Student: The target is an FAD/NAD(P)-binding domain-containing protein from Alicyclobacillaceae: MDVLIIGGGVAGLSCALYTRKAGMKTLVLDQQKSQISQVKAVFNYPGVAQPISGDQWLSEARQQVTQLGGEIVTATVTGFTTKDRPYTVQTEDGQSYTAPYLVLAVNLGYELLTKHDFTLSVNEHVPSKKIRYVNETSFDGKTPYEGIYVAGLLANVPSQSVIAAGQGAFVGVQIASDFLQKPFMWHD

The starting antibody Fv, numbered sequentially along each chain: VH: EVQLVESGAEVKKPGSSVKVSCKASGGTFSKAEYSWVRQAPGQGLEWMGGIYPEYGYINYAQKFQGRVTITADRSTSTVYMELSGLRSEDTAVYYCAREDDDDYDEETTLWGRGTLVTVSS VL: QSVLTQPPSASGTPGQRVTISCSGSSSDIDYNEVYWYQQLPGTAPKLLIYRDDKRPSGVPDRFSGSKSGTSASLAISGLRSEDEADYYCATEDLFDIPKVFGGGTKLTVL

In silico complex, binder last:
Amino acid sequence: MDVLIIGGGVAGLSCALYTRKAGMKTLVLDQQKSQISQVKAVFNYPGVAQPISGDQWLSEARQQVTQLGGEIVTATVTGFTTKDRPYTVQTEDGQSYTAPYLVLAVNLGYELLTKHDFTLSVNEHVPSKKIRYVNETSFDGKTPYEGIYVAGLLANVPSQSVIAAGQGAFVGVQIASDFLQKPFMWHD
Amino acid sequence: EVQLVESGAEVKKPGSSVKVSCKASGGTFSKAEYSWVRQAPGQGLEWMGGIYPEYGYINYAQKFQGRVTITADRSTSTVYMELSGLRSEDTAVYYCAREDDDDYDEETTLWGRGTLVTVSS
Amino acid sequence: QSVLTQPPSASGTPGQRVTISCSGSSSDIDYNEVYWYQQLPGTAPKLLIYRDDKRPSGVPDRFSGSKSGTSASLAISGLRSEDEADYYCATEDLFDIPKVFGGGTKLTVL
């Protein structure tokens, strides 16, 4: 694999779409706990004029990724490495995956991050104080570990699906640009 | 060590208002969530609303919307809950609770001793 | 309009394992954090379990939390007479401030 994406929500799938368009071997490890699944009708996503359910939005996004040759596996991640590239991800079923690019696109179970020297702060765009972001990251999702990025709420963005999709796509474009050693652009 | 000191018991007439205070000491006041939870005699816990003073976020349970006002005074490290239009069924112990999860790996929830508000004619 | 349902009572004898259930919707249980509180007679509640299955410092490991789908459970192993109390589950929204409490379970130690 060229890219491992932990999290199959809006940001993770948006990232995967762009890394696949760039020709990168992309695997999404989906824990099937995206908050958009609770939305019965999506009204707040430009371009979705006839509201669809959050589950249908996810199903269609997954289909876009798989139609471009991306892989999506249902798995619970139990650990990952940060010391040396390529990075290894471990899952609860004992499987192991390795890639030089790793994307952290989770908004639950922050224990996975805190045991790997990531420090977290409250995402001040979300009132609950329950949602965290990785300290000193911004919209570009870059972390101190070369080739490791954060996507979605972990990048301290507001809790809006369209923002998560845009930031996830930006991470994907950056990874693709680094992989290709030139600016990546997807124009149809 | 954080401590919560609530105001004393009150006896109120129907139709009046009550304002209960909760003073926090020994910690960082603003970086915690403060909730008001009541318990009528022999009954369960009922969340009324909460405030996160650092960012100014406030929310109320729908049952109390329009009757409850929660405020915070950073200069005195005090959270207030005011309930208006009191009825006999508002007779309860009113707890403040402070939830601190600044360290993701160790949460604490601290409860005050409670303030008895009795509504009687 | 969230509702968390607990059995109104539970009982056990010293040394036994007792479980207390908490049922709700998927949006209340699966997608939110579940907390458990112990209320000894005449006292304020005390945090037993946070974020589904975590114990604060000072809570014995014979108390454990778990959840699956639309249900959460508090388990008490090695039951003791001092465990006789009311137990409340609660959910905390990941994105907003509101909390929902269950109706409570009165645990009797026989």
């Amino acid at each position: 694999m060229d890219v491992l994406i932990i999290g199959g929500g809006v940001a993770g799938l948006s990232c995967a779409l762009y890394t696949r368009k760039a020709g990168m071997k992309t695997l999404v490890l989906d824990q099937q706990k995206s908050q958009i699944s609770q939305v019965k009708a999506v009204f707040n996503y430009p371009g979705v004029a006839q509201p669809i359910s959050g589950d249908q939005w996810l199903s269609e996004a997954r289909q876009q990724v798989t139609q471009l040759g991306g892989e999506i596996v249902t798995a619970t991640v139990t650990g990952f490495t940060t010391k040396d590239r390529p990075y290894t991800v471990q899952t609860e079923d004992g499987q192991s995956y390795t890639a030089p690019y790793l994307v952290l696109a989770v908004n639950l179970g922050y224990e996975l991050l805190t045991k790997h020297d990531f420090t977290l702060s409250v995402n001040e765009h979300v009132p609950s104080k329950k949602i965290r972001y990785v300290n000193e990251t911004s919209f570009d999702g870059k972390t101190p570990y070369e080739g490791i990025y954060v996507a979605g709420l972990l990048a301290n963005v507001p809790s809006q699906s369209v923002i998560a999709a845009g930031q996830g796509a930006f991470v994907g474009v950056q990874i693709a640009s680094d992989f290709l050693q030139k600016p990546f652009m997807w124009h149809d | 060590e954080v401590q919560l000191v609530e105001s004393g018991a009150e006896v109120k007439k129907p139709g009046s208002s009550v304002k209960v205070s909760c003073k926090a000491s020994g910690g960082t006041f603003s970086k915690a969530e403060y909730s008001w939870v009541r318990q009528a005699p022999g009954q369960g816990l009922e969340w009324m609303g909460g405030i996160y003073p650092e960012y100014g976020y406030i929310n109320y349970a729908q049952k109390f919307q329009g009757r409850v006002t929660i405020t915070a005074d950073r200069s005195t490290s005090t959270v207030y809950m005011e309930l208006s239009g009191l009825r006999s069924e508002d007779t309860a112990v009113y707890y403040c609770a402070r939830e601190d999860d600044d360290d993701y790996d160790e949460e604490t929830t601290l409860w005050g001793r409670g303030t008895l508000v009795t509504v009687s004619s | 309009q969230s509702v968390l349902t607990q059995p109104p009572s539970a009982s056990g004898t010293p040394g036994q394992r007792v479980t207390i259930s908490c049922s709700g919707s998927s949006s209340d249980i699966d997608y939110n954090e579940v907390y458990w509180y112990q209320q000894l007679p005449g006292t304020a509640p005390k945090l037993l379990i946070y974020r589904d299955d975590k114990r604060p410092s000072g809570v014995p490991d014979r108390f454990s939390g778990s959840k699956s789908g639309t249900s959460a459970s508090l388990a008490i192993s090695g039951l003791r007479s001092e465990d006789e109390a009311d137990y409340y589950c609660a959910t905390e929204d990941l994105f907003d401030i509101p909390k929902v409490f269950g109706g409570g379970t009165k645990l009797t130690v026989l």

Tutor: All structures and outcomes here are computed predictions, untested by experiment.

Student: Would heavy Tyr52→Val + light Glu33→Val + light Leu94→Asp be preferred over the starting design, our reference?

Tutor: No, the reference is predicted to bind far better. Its light Glu33 salt-bridges target Lys130, light Leu94 rests against that lysine and Leu108, and heavy Tyr52 only grazes the target. The variant has no reliable pose. Disturbing the lysine's surroundings may contribute, but no replacement is isolated.

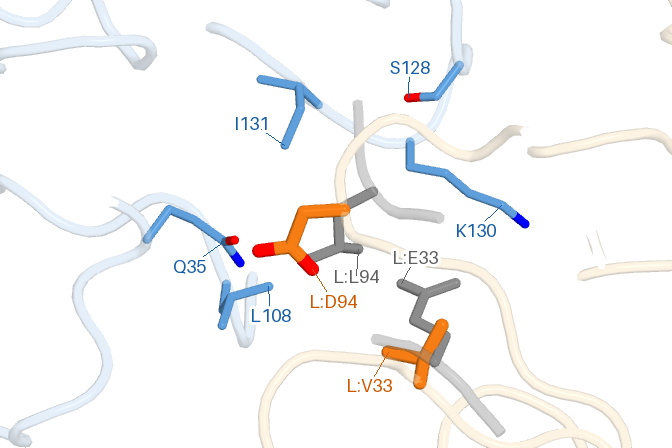
Light Leu94→Asp and Glu33→Val, overlaid on the reference pose near target Leu108, Ser128 and Lys130, with old side chains gray, new ones orange and target residues blue. The close-ups each come from a single predicted structure, whose polar contacts are dashed; the text follows the consensus of the predictions, so the two can differ.

Student: Does heavy Tyr104→His sacrifice binding strength?

Tutor: Yes, predicted strength falls sharply, leaving no dependable pose. This CDR-H3 tyrosine lies against target Tyr110 and Glu111, hydrogen-bonding to both. The smaller, polar histidine probably fits that patch less well.

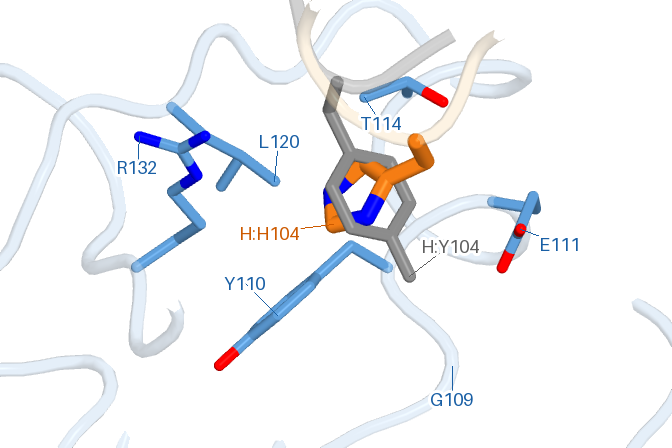
Heavy Tyr104→His beside target Tyr110, Glu111 and Arg132.

Student: Would heavy Asp102→Tyr + light Ser27→Thr + light Phe95→Ser disrupt binding?

Tutor: Yes, severely in the prediction, with no trustworthy pose. Heavy Asp102 and light Ser27 make little contact, but light Phe95 in CDR-L3 nestles among target Gln35, Val126, Ile131, Leu153 and Ser159. Serine could hardly fill that partly hydrophobic site, making it the likeliest of the three causes.

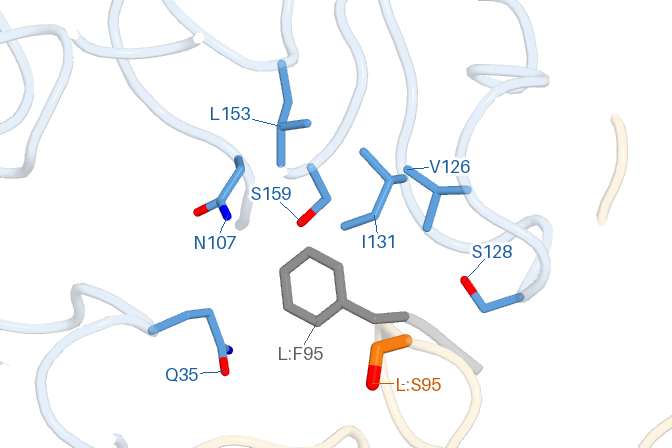
Light Phe95→Ser, overlaid on the reference pose near target Val126, Ile131 and Leu153.

Student: Should I expect heavy Tyr57→Trp + heavy Tyr104→Lys + light Asp30→Ser to leave binding intact, or change it?

Tutor: Expect a change for the worse. Heavy Trp57 trades a hydrogen bond to target Glu124's backbone for broader packing. However, heavy Lys104 abandons target Tyr110 and Glu111, and light Ser30 loses the salt bridge to target Lys33. Those losses may outweigh the added packing.

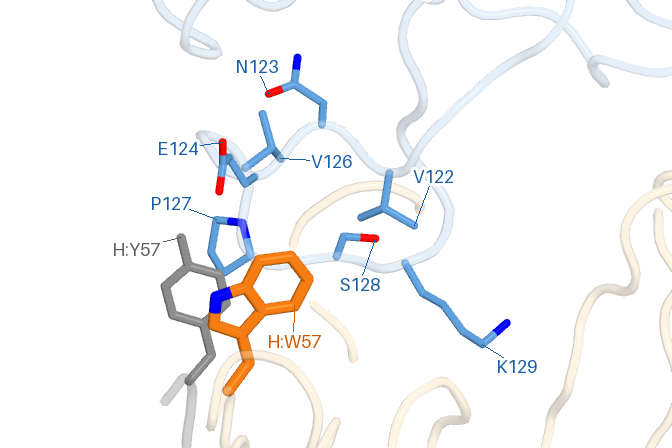
Heavy Tyr57→Trp beside target Val122, Glu124, Val126 and Pro127.

Student: Can you tell me whether heavy Tyr57→Val improves or worsens binding?

Tutor: It greatly worsens modelled binding, and the pose becomes uncertain. Valine is probably too short to replace the CDR-H2 ring against target Pro127, and it has no hydroxyl for Glu124's backbone.

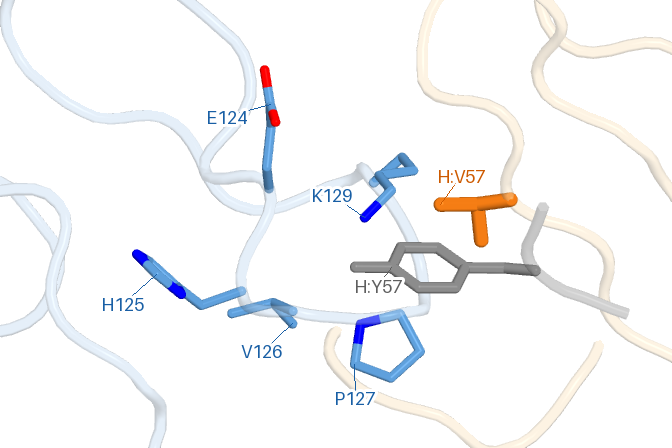
Heavy Tyr57→Val near target Glu124 and Pro127.

Student: Is heavy Glu99→Arg predicted to strengthen or weaken binding?

Tutor: To strengthen it, so this becomes the reference. The contacts don't explain why: salt bridges from CDR-H3 to target Lys129 and Lys130 give way to a positive charge near Lys130. Heavy Tyr55 gains packing on target Lys129, but hydrogen bonds elsewhere disappear.

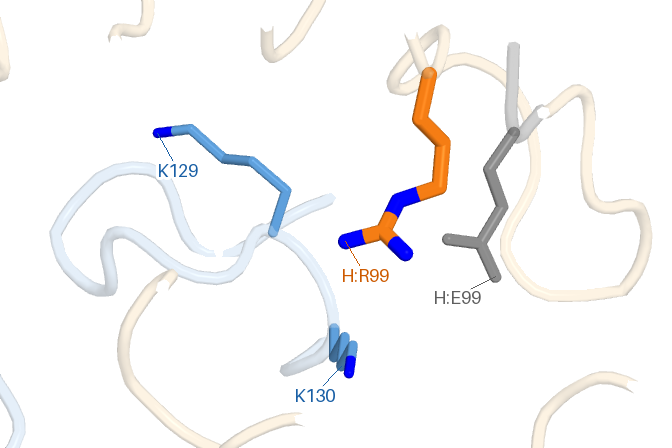
Heavy Glu99→Arg beside target Lys129 and Lys130.

Student: Would light Tyr31→His be preferred over the new reference?

Tutor: No, the reference is expected to bind better. The CDR-L1 tyrosine covers target Lys33, Gln35 and Gln38. Histidine gains a hydrogen bond to Gln38 but touches only that residue, suggesting that coverage matters more here.

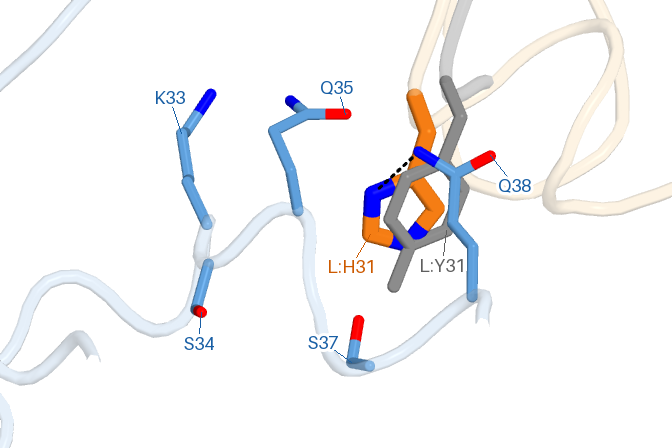
Light Tyr31→His beside target Lys33, Gln35 and Gln38.

Student: Does heavy Arg99→Tyr + heavy Asp101→Glu + light Phe95→Leu sacrifice binding strength?

Tutor: Yes, much predicted strength is lost, and no convincing pose remains. The reference holds heavy Arg99 near target Lys130 and heavy Asp101 against target Lys129. Leucine keeps light 95 hydrophobic but may fill its site less well than a ring; the three effects can't be separated.

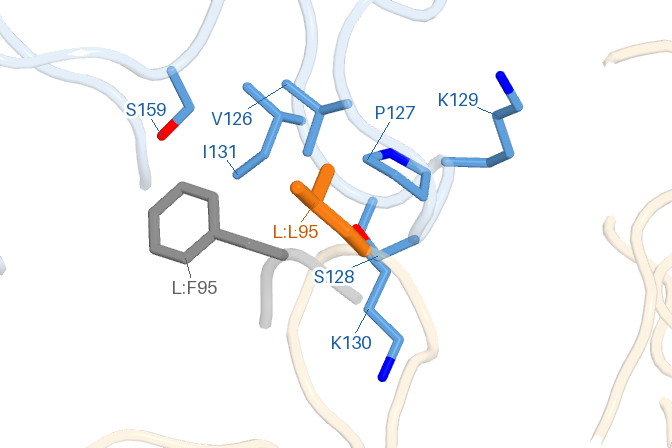
Light Phe95→Leu, overlaid on the reference pose near target Val126, Ile131 and Ser159.

Student: Would heavy Arg99→Thr disrupt binding?

Tutor: Yes, modelled binding suffers badly. Threonine removes the like charge near target Lys130 but makes no lasting contact itself. Although light Tyr35 and Glu92 gain contacts with that lysine, arginine's reach may matter more.

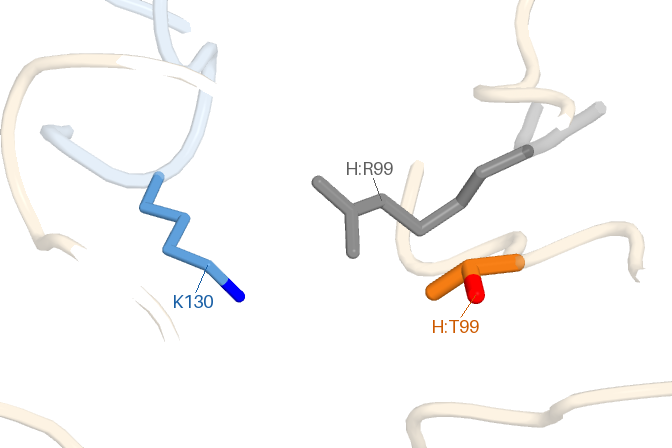
Heavy Arg99→Thr near target Lys130.

Student: Should I expect heavy Asp101→Asn to leave binding intact, or change it?

Tutor: Expect a change for the better, making this the reference. Aspartate merely leans on target Lys129. Asparagine hydrogen-bonds to that residue's backbone, while its own backbone bonds to target Arg132. The amide can donate a hydrogen bond where a carboxylate cannot, which plausibly helps. Light Arg51 also regains a salt bridge with target Glu111.

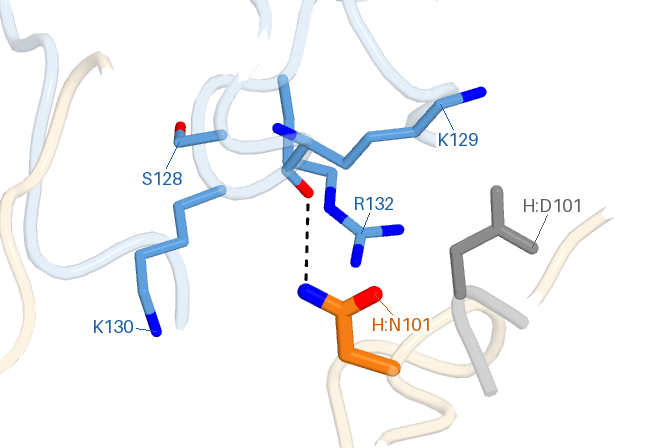
Heavy Asp101→Asn, with the old binder overlaid on the new pose, beside target Lys129 and Arg132.

Student: Does heavy Glu33→Val improve or worsen binding?

Tutor: It worsens predicted binding considerably, leaving the pose unresolved. This CDR-H1 glutamate has no persistent target contact in the reference, so the contacts offer no explanation.

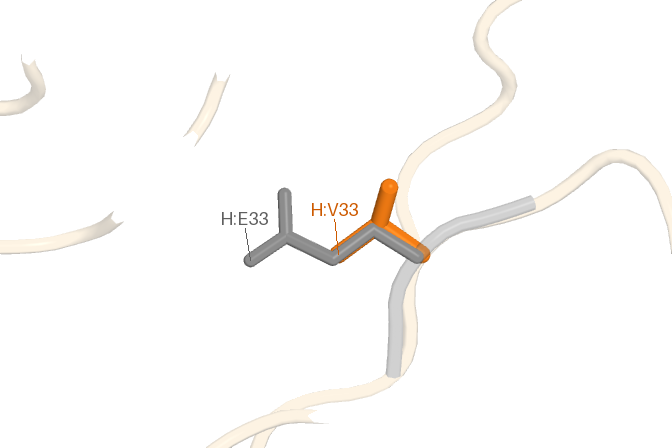
Heavy Glu33→Val, overlaid on the reference pose, with no target residue close enough to draw.

Student: Is heavy Arg99→Asn + heavy Asn101→Ser + light Asp93→Tyr predicted to strengthen or weaken binding?

Tutor: To weaken it greatly. Heavy Asn99 finds no stable partner, and heavy Ser101 keeps the backbone bond to target Arg132 but loses the bond to Lys129. Light 93 only brushes the target either way. Shortening both heavy side chains may be responsible.

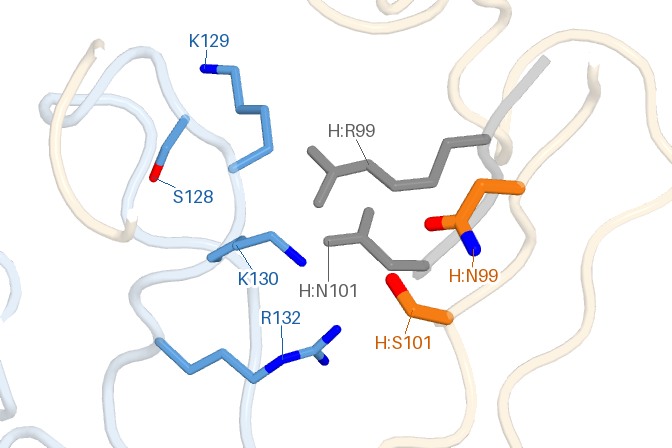
Heavy Asn101→Ser and Arg99→Asn near target Lys129, Lys130 and Arg132.

Student: Would heavy Glu33→Val + heavy Tyr104→Ile + light Asp53→Asn be preferred over the reference?

Tutor: Yes, it is predicted to bind better and becomes the reference. Heavy Val33 now meets target Lys129. Heavy Ile104 gives up tyrosine's hydrogen bonds but still sits against target Tyr110 and Arg132, suggesting nonpolar packing can suffice. Light 53 stays out of contact. Since the valine alone fares badly, its effect seems to depend on context, and no single replacement earns the credit.

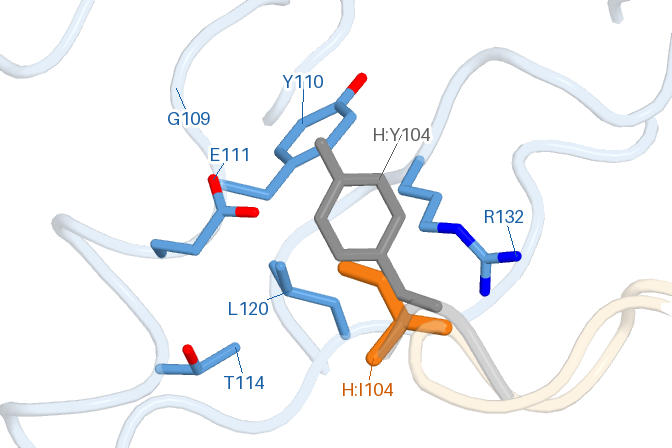
Heavy Tyr104→Ile beside target Tyr110, Glu111 and Arg132.

Student: Does light Tyr31→Gln sacrifice binding strength?

Tutor: Yes, computed strength drops steeply. Glutamine hydrogen-bonds to target Ser37 but gives up packing on Lys33 and Gln38, and light Asp30 loses its backbone bond to target Lys33. As with histidine, a new hydrogen bond apparently cannot replace tyrosine's broad ring.

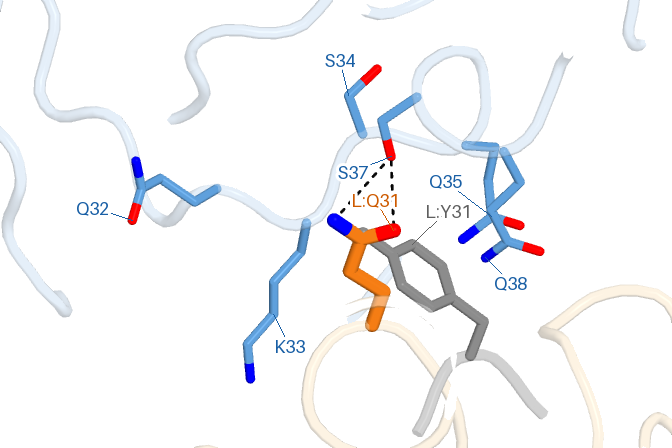
Light Tyr31→Gln beside target Lys33, Ser37 and Gln38.

Student: Which design is best overall?

Tutor: The one carrying heavy Glu33→Val + heavy Glu99→Arg + heavy Asp101→Asn + heavy Tyr104→Ile + light Asp53→Asn. It has a confident modelled interface and is predicted to bind far better than the start: VH: EVQLVESGAEVKKPGSSVKVSCKASGGTFSKAVYSWVRQAPGQGLEWMGGIYPEYGYINYAQKFQGRVTITADRSTSTVYMELSGLRSEDTAVYYCARRDNDDIDEETTLWGRGTLVTVSS VL: QSVLTQPPSASGTPGQRVTISCSGSSSDIDYNEVYWYQQLPGTAPKLLIYRDNKRPSGVPDRFSGSKSGTSASLAISGLRSEDEADYYCATEDLFDIPKVFGGGTKLTVL

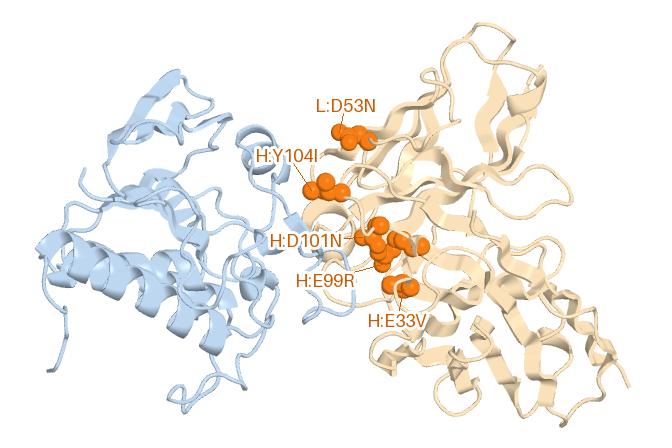
The final complex, with the target pale blue, the binder pale orange and side chains that differ from the start as orange spheres.

Student: What does this target want from a binder?

Tutor: The predictions favor a close grip on the target loop from Glu124 to Ile131. Light Glu33, Tyr35 and Glu92 offer acidic and hydrogen-bonding partners to target Lys130, with nonpolar light Leu94 alongside. Heavy 99 does best as a long arginine, which finally reaches target Ser128's backbone, and heavy 101 as an amide bonding to target Lys129's backbone.

Around these, they favor aromatic rings: heavy Tyr57 on target Pro127, light Tyr31 on target Lys33 and Gln38, and light Phe95 among target Val126, Ile131 and Leu153, though that phenylalanine is never varied alone. Heavy 104 suits tyrosine or, in the final combination, isoleucine against target Tyr110. Light Asp30 and Lys54 supply salt bridges to target Lys33 and Glu111.

The predictions argue against shortening heavy 57 or 99, placing histidine or lysine at heavy 104, trading light Tyr31's packing for a hydrogen bond, and introducing heavy Val33 by itself.